Nanobody variants against a MarR family transcriptional regulator

Target, a MarR family regulator from Pseudomonadota: MSTGFYKTMPEVDGRKRCVVGIRGQTEDPAYPVDIWFDSLKSVANVLSIENQQLLKIIAEYEPKTITELAALTGRAVSNVSRTLKTLKKYDLVTLIRSKNTLSARINHQEFVVVINNEK

Starting nanobody: QVQLQESGGGLVQAGGSLRLSCAASGYTSGIITMGWYRQAPGKEREFVAAITIDLLPFYADSVKGRFTISRDNAKNTVYLQMNSLKPEDTAVYYCAALRPRGVNPSIYWGQGTQVTVSS

Here is the predicted structure of the unmutated complex.
């Protein structure tokens, strides 16, 4: 059996795009959906400007602890912890435990949200 | 541009104290978090402490109870009171300032000040 039944989205400048689908609004997508959301509102809440700032800080500065990440964002540790749980739920970050420390790594750099009602 | 000027480093015996200062000048609007990182020879730069404009402090576990960070917003200056110093605290201490506005946060670095703790 040959591989490649599903065509991945072409890379741009060597970067792979995360395909985001919305249940009931993404029909017959040209590429496999990586992350499904229940609504466009939930996409906007999860990929808010504040959460994008957090993802950029993780990607650029690679903080080694949640305390460092909280300091870099100016947000309380409890606030950052809750946000990271949400981002992990949507596979936007991976949490890494090392001894008694916890850190985060981003899973995706670019997103394409597919909205259509055809077919 | 933001310029960060550190002072207060030096040589001290174990168990002693030092107080570091860092003054920010230039375009300081939008700086929310100021703090300190340190780098010992042959080691990666590590987070030490930070404090937000709202005076919320953050500390690495290795310095909790010994170091106190404070901030004078009128002077755009952050202070690090380092007590009960250990040889392991020997490092170049770098002031850092973060402007996290928008999706493209910026971190600015000082030139560093040497702290040497002799046994």
């Amino acid at each position: 059996m040959s591989t490649g039944f599903y065509k991945t989205m072409p890379e741009v400048d060597g970067r792979k795009r995360c395909v985001v689908g919305i249940r009931g609004q993404t029909e017959d997508p040209a590429y496999p959906v990586d992350i499904w959301f229940d609504s466009l509102k939930s996409v906007a809440n999860v990929l808010s400007i504040e959460n994008q700032q957090l993802l950029k800080i993780i990607a650029e500065y690679e903080p080694k602890t949640i305390t460092e990440l909280a300091a870099l964002t100016g947000r309380a540790v409890s606030n950052v912890s809750r946000t990271l749980k949400t981002l992990k739920k949507y596979d936007l970050v991976t949490l890494i435990r090392s001894k008694n420390t916890l850190s985060a790594r981003i899973n995706h750099q670019e997103f394409v949200v597919v909205i259509n009602n055809e077919k | 541009q933001v310029q960060l000027q550190e002072s207060g480093g030096g040589l001290v015996q174990a168990g002693g104290s030092l107080r570091l200062s860092c003054a920010a000048s230039g375009y300081t609007s939008g700086i929310i978090t100021m703090g300190w990182y340190r780098q010992a020879p042959g080691k990666e730069r590590e987070f030490v402490a930070a404090i937000t404009i709202d005076l919320l402090p953050f500390y690495a576990d290795s310095v909790k109870g010994r170091f106190t960070i404070s901030r004078d917003n009128a002077k755009n200056t952050v202070y690090l009171q380092m007590n009960s110093l250990k040889p392991e605290d020997t490092a170049v201490y770098y002031c850092a300032a973060l402007r996290p506005r928008g999706v493209n946060p910026s971190i600015y670095w000082g030139q560093g000040t040497q702290v040497t703790v002799s046994s």

The site was a mostly helical surface with adjoining loops. The binder's CDR1 and CDR2 met the target between Thr67 and Val77, and CDR3 lay against target Gln53, Ile57, Tyr61 and Leu72. In the framework, Tyr37 hydrogen-bonded to target Glu68, Glu44 formed a salt bridge with target Lys64, and Phe47 covered target Glu68 and Ala71.

Numbering ran sequentially along each chain, without an antibody scheme. All structures and binding effects here were computed, and none was measured. Each variant was built on and compared with the best binder so far, called the reference.

Under p.Thr33Leu, the predicted interface became far weaker. In CDR1, Thr33 had hydrogen-bonded to the backbone of target Ala71. Leucine is larger and has no hydroxyl, so it probably lost that bond and crowded the backbone, although the variant could not be placed reliably on the target.

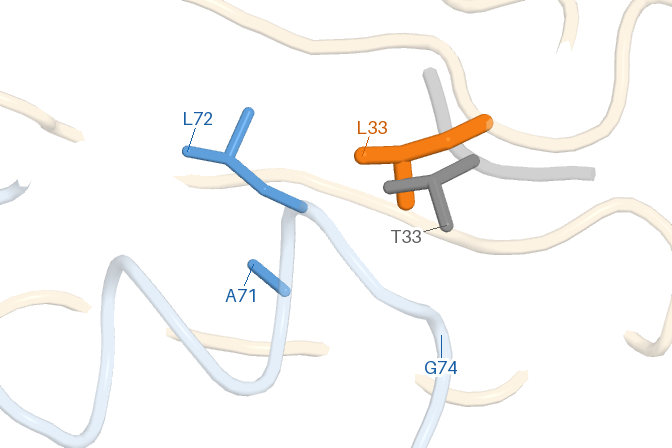
Binder p.Thr33Leu beside target Ala71, Leu72 and Gly74, with the old side chain gray, the new one orange and target residues blue. In every panel, a dashed line is a polar contact in that particular model; only those that persist from model to model count as bonds in the text.

The mutation p.Phe58Trp left the nanobody a much weaker predicted binder. Phe58 in CDR2 had rested against target Thr67, Ala70, Ala71 and Val77. No trustworthy binding mode emerged with tryptophan, whose double ring may have been too large for this patch of small side chains.

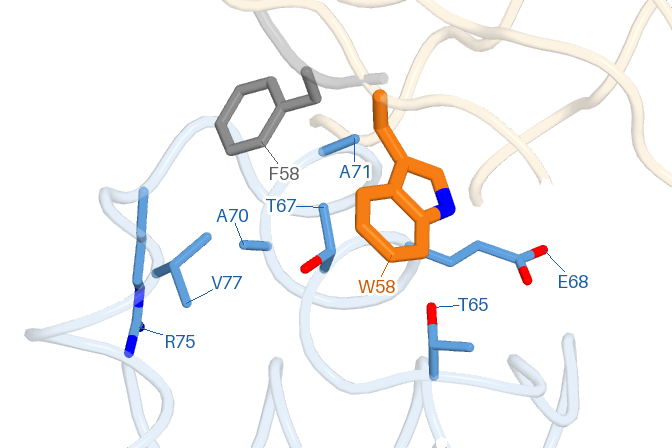
Binder p.Phe58Trp among target Thr67, Ala70, Ala71 and Val77.

In terms of predicted binding, p.Val103Gln put the variant on par with the reference. Val103 in CDR3 had only grazed target Ile49, Gln52, Gln53 and Lys56. Glutamine hydrogen-bonded to target Lys56 through its own backbone, a contact that needs no polar side chain. Valine was kept.

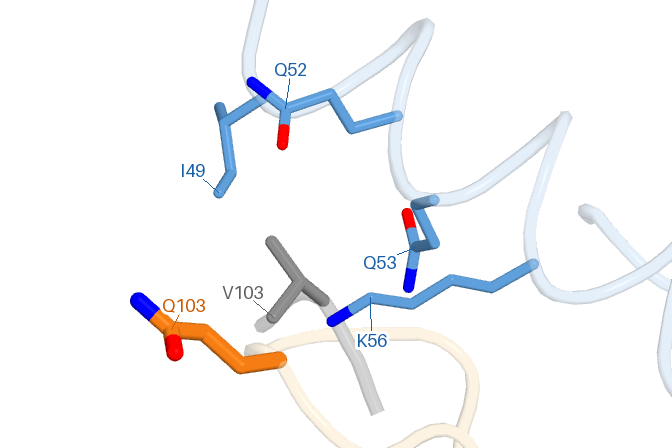
Binder p.Val103Gln near target Ile49, Gln52, Gln53 and Lys56.

Given p.Phe58Ser, the variant was expected to fall far short of the reference in binding. Its position on the target was uncertain, but a small, polar serine presumably could not cover the nonpolar surface beneath the ring. Both enlarging and shrinking this residue had now proved costly.

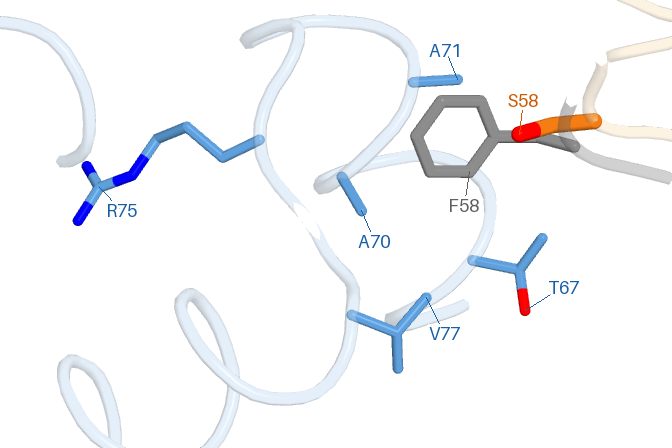
Binder p.Phe58Ser facing target Thr67, Ala70, Ala71 and Val77.

The p.Thr52Asn variant was a better predicted binder than the reference and replaced it. Thr52 in CDR2 had simply leaned on target Gly74, whereas asparagine hydrogen-bonded to its backbone. Glycine leaves its main chain accessible, which likely suited the longer reach of the amide. The backbone of binder Pro105 also gained a hydrogen bond to target Tyr61.

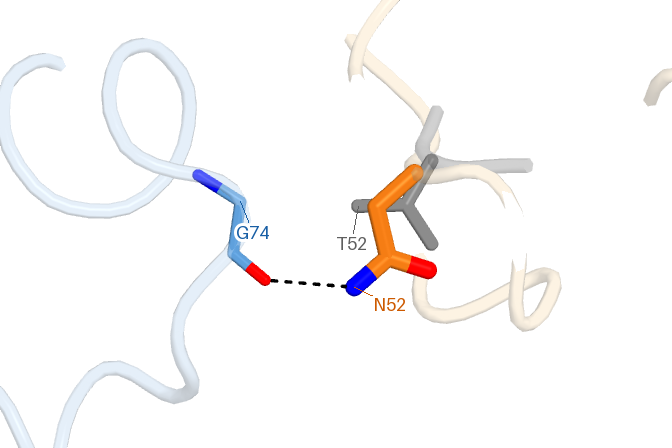
Binder p.Thr52Asn next to target Gly74.

As for p.Phe58Pro/p.Pro100Leu/p.Ile107Val, the nanobody ended up with far worse predicted binding. Binder Phe58 had covered target Ala70, Ala71, Arg75 and Val77. In CDR3, Pro100 had brushed target Gln53, and Ile107 had held target Tyr61 by packing and a backbone hydrogen bond. No dependable complex was obtained. Loss of the ring was a plausible cause, given the serine result, but the mutations were not separated.

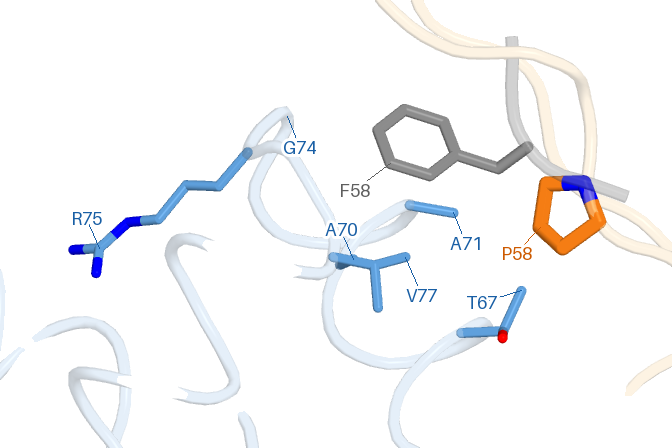
Binder p.Phe58Pro opposite target Ala70, Ala71, Arg75 and Val77.

Under p.Thr33Gln, the modelled interface became much weaker. The variant had no well-defined placement to show whether the bond to target Ala71 survived. Glutamine can donate hydrogen bonds yet fared badly, like leucine, suggesting that polarity was not enough and that this position needed a short side chain.

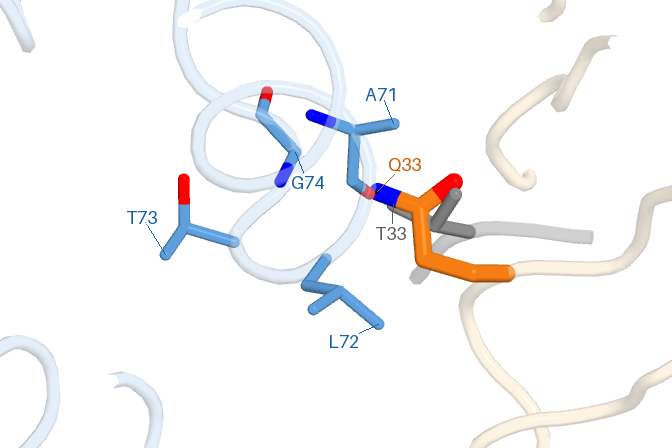
Binder p.Thr33Gln beside target Ala71, Leu72, Thr73 and Gly74.

The combination p.Phe58Tyr/p.Arg99Gln/p.Ile107Leu left the nanobody a stronger predicted binder, and all three mutations were carried forward. Binder Tyr58 kept most of the ring's packing and added hydrogen bonds to the backbone of target Gly74 and Arg75. Binder Leu107 preserved the contacts with target Tyr61 and also reached target Leu72. Position 99 in CDR3 made no lasting contact before or after. Elsewhere, binder Ile32 settled against target Thr73, and binder Asn104 hydrogen-bonded to target Lys56. No single mutation could be credited.

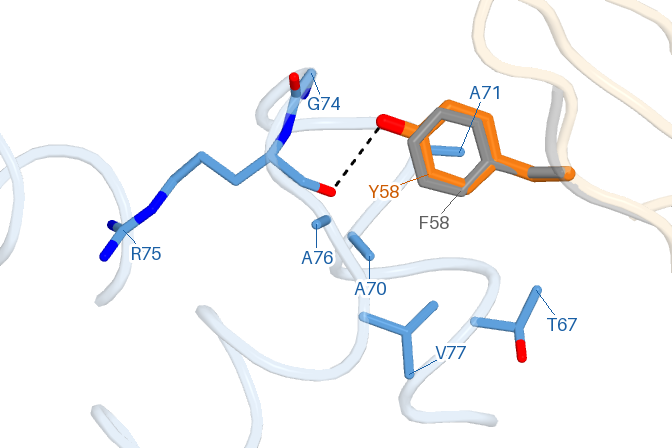
Binder p.Phe58Tyr with target Ala70, Ala71, Gly74 and Arg75.

In terms of computed binding, the reversion p.Tyr58Phe left the variant level with the reference. The ring regained target Val77 and gave up its hydrogen bonds, and the bond from binder Asn104 to target Lys56 also disappeared. The hydroxyl therefore seemed to contribute little to the preceding gain. Tyrosine stayed.

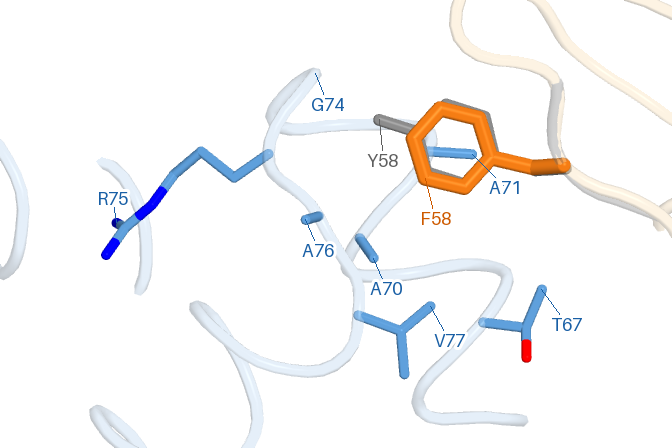
Binder p.Tyr58Phe with target Ala70, Ala71, Gly74, Arg75 and Val77.

Given p.Asn52Met/p.Tyr58Ile/p.Gly102Gln, the variant was expected to bind far less well than the reference. No credible bound arrangement was found. Methionine lacked the amide that had bonded to target Gly74, and isoleucine lacked the flat ring. In CDR3, Gly102 had bonded through its backbone to target Gln53, and adding a side chain may have strained the loop. Any of these could have been responsible.

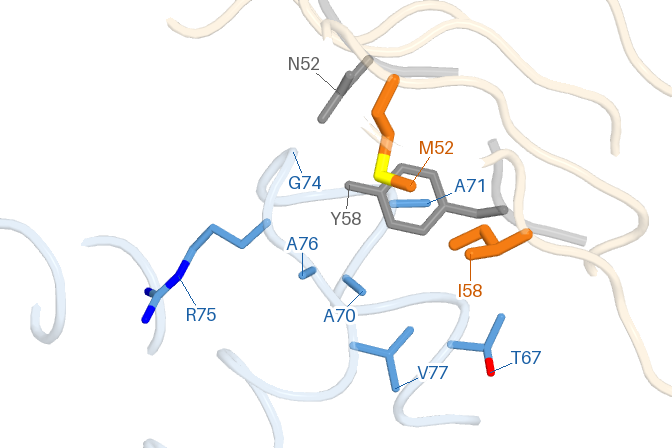
Binder p.Asn52Met/p.Tyr58Ile near target Ala70, Ala71, Gly74 and Arg75.

The p.Val103Gly variant was predicted to be about as good a binder as the reference, and was not adopted. Binder Val103 by now sat against target Ile49, Gln52, Gln53 and Lys56, while glycine only skimmed the last two. Binder Ile32 also lost its packing with target Thr73. Neither contact appeared to matter much.

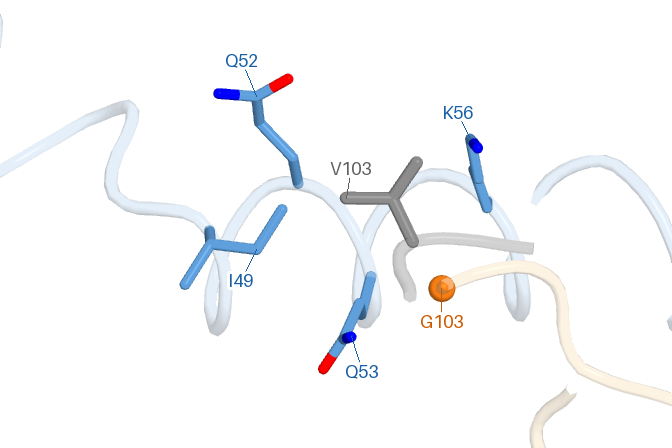
Binder p.Val103Gly alongside target Ile49, Gln52, Gln53 and Lys56.

As for p.Asn104Met, predicted binding ended up about where it had been. This CDR3 residue traded its hydrogen bond to target Lys56 for broader packing across target Lys56, Ile57, Glu60 and Tyr61. The backbone of binder Val103 gained a bond to target Gln53, while binder Ile32 eased off target Thr73. Gains and losses may have cancelled, and asparagine remained.

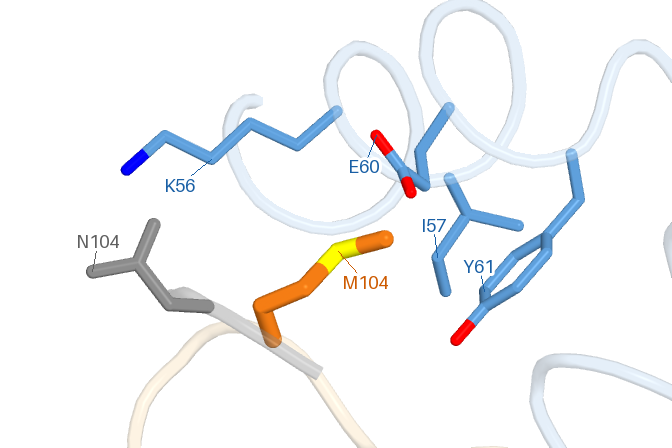
Binder p.Asn104Met by target Lys56, Ile57, Glu60 and Tyr61.

Under p.Ile32Phe, the computed interface became weaker. Ile32 in CDR1 had rested on target Thr73, but phenylalanine found no consistent partner. Other variants had lost that packing harmlessly, so the bulky ring may instead have disturbed the loop next to binder Thr33.

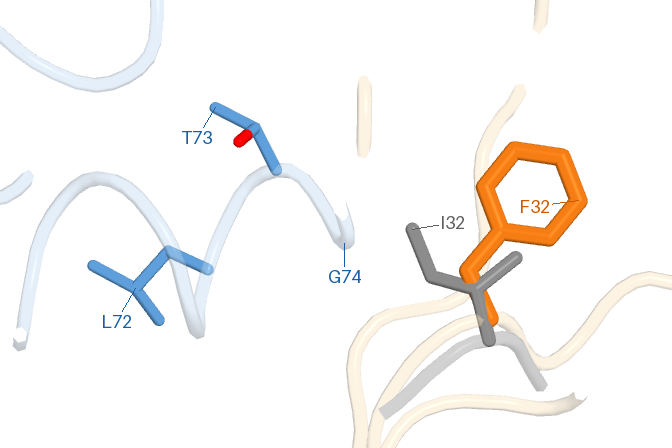
Binder p.Ile32Phe near target Leu72, Thr73 and Gly74.

The mutation p.Ile32Asn left the nanobody an about equally good predicted binder. Asparagine made only glancing contact with target Thr73 and Gly74, supporting the inference that size mattered more here than hydrophobic packing. The reference kept isoleucine.

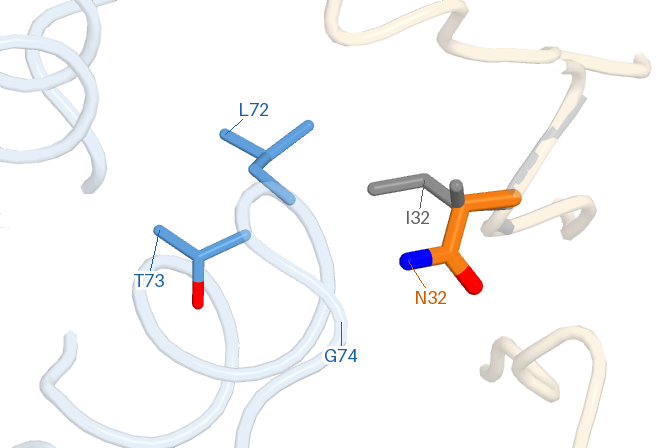
Binder p.Ile32Asn near target Leu72, Thr73 and Gly74.

In terms of predicted binding, p.Pro100Phe made the variant superior, and it became the reference. Binder Pro100 had lacked any stable contact, whereas phenylalanine lay against target Gln53 and Ile57, and binder Leu98 now reached target Ile57 too. Covering this partly hydrophobic helix face probably outweighed the packing lost between binder Ile32 and target Thr73 and between binder Leu107 and target Leu72.

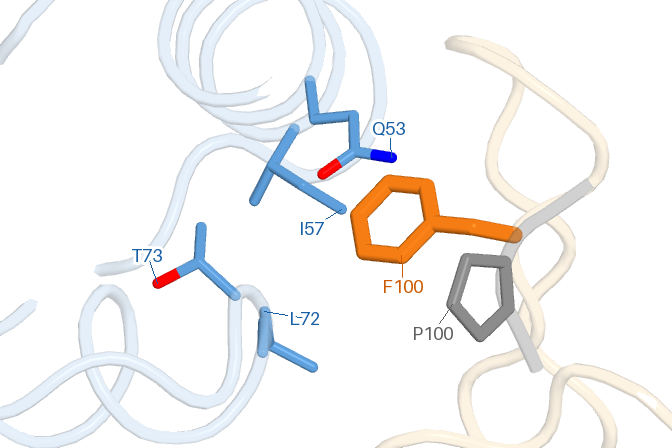
Binder p.Pro100Phe with target Gln53, Ile57, Leu72 and Thr73.

Given p.Ile32Asn on this new background, the variant was expected to roughly equal the reference in binding. Both side chains only brushed target Thr73 and Gly74, so there was apparently little to lose. Binder Leu98 picked up target Tyr61 without evident benefit, and the mutation was set aside.

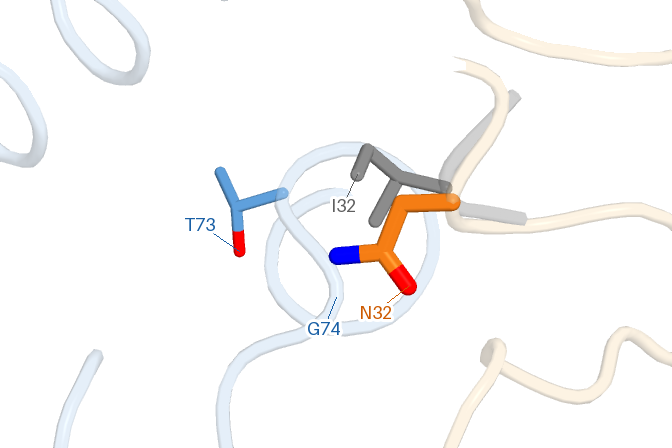
Binder p.Ile32Asn beside target Thr73 and Gly74.

The p.Leu56Met/p.Leu98Val/p.Leu107Ile variant was modelled to bind about as well as the reference, which stood. In CDR2, Met56 met target Ala76 as leucine had. In CDR3, the shorter Val98 kept target Leu72 but lost Ile57, and Ile107 retained the contacts with target Tyr61. These swaps preserved hydrophobic character, which may explain why they were tolerated together.

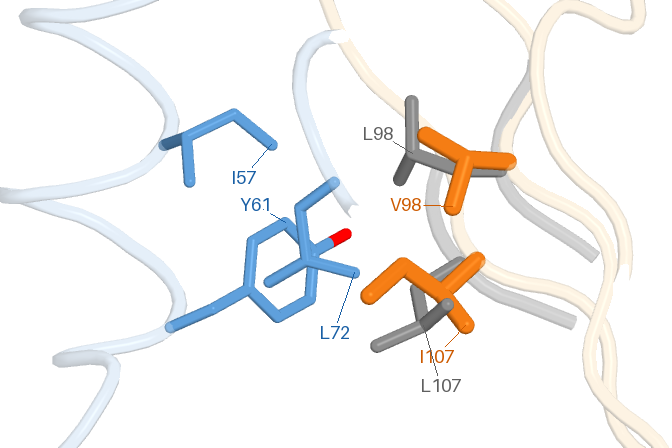
Binder p.Leu98Val/p.Leu107Ile against target Ile57, Tyr61 and Leu72.

The best design overall carried p.Thr52Asn/p.Phe58Tyr/p.Arg99Gln/p.Pro100Phe/p.Ile107Leu. It was predicted to bind far better than the starting nanobody, and its interface was modelled with confidence.

Final nanobody: QVQLQESGGGLVQAGGSLRLSCAASGYTSGIITMGWYRQAPGKEREFVAAINIDLLPYYADSVKGRFTISRDNAKNTVYLQMNSLKPEDTAVYYCAALQFRGVNPSLYWGQGTQVTVSS

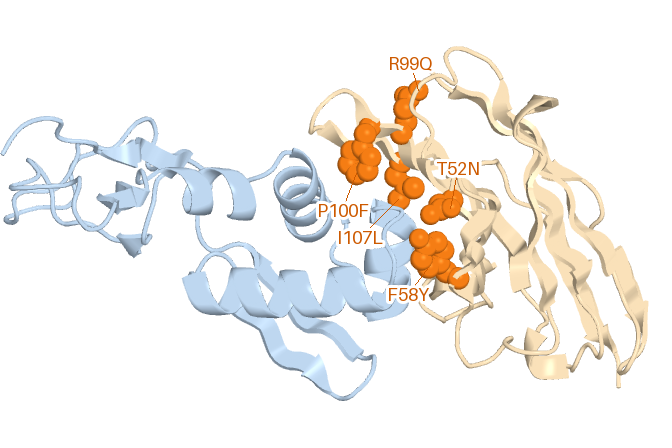
The whole final complex, with the target pale blue, the binder pale orange and side chains that differ from the start as orange spheres.

The predictions favored a binder that met the target's accessible backbone with compact polar side chains: Thr33 for target Ala71 and Asn52 for target Gly74. They also favored phenylalanine or tyrosine at binder position 58, over target Ala70 and Ala71, and phenylalanine at binder position 100, over target Gln53 and Ile57. Nonpolar binder residues at 98, 105 and 107 covered target Ile57, Tyr61 and Leu72, and binder Gly102 bonded to target Gln53. Framework Tyr37, Glu44 and Phe47 kept their contacts but were never varied.

Binder positions 103 and 104 tolerated the substitutions tried, though extra contacts there brought no predicted gain. The changes to avoid were longer side chains at binder position 33, tryptophan or a small residue at 58, and a bulky ring at 32.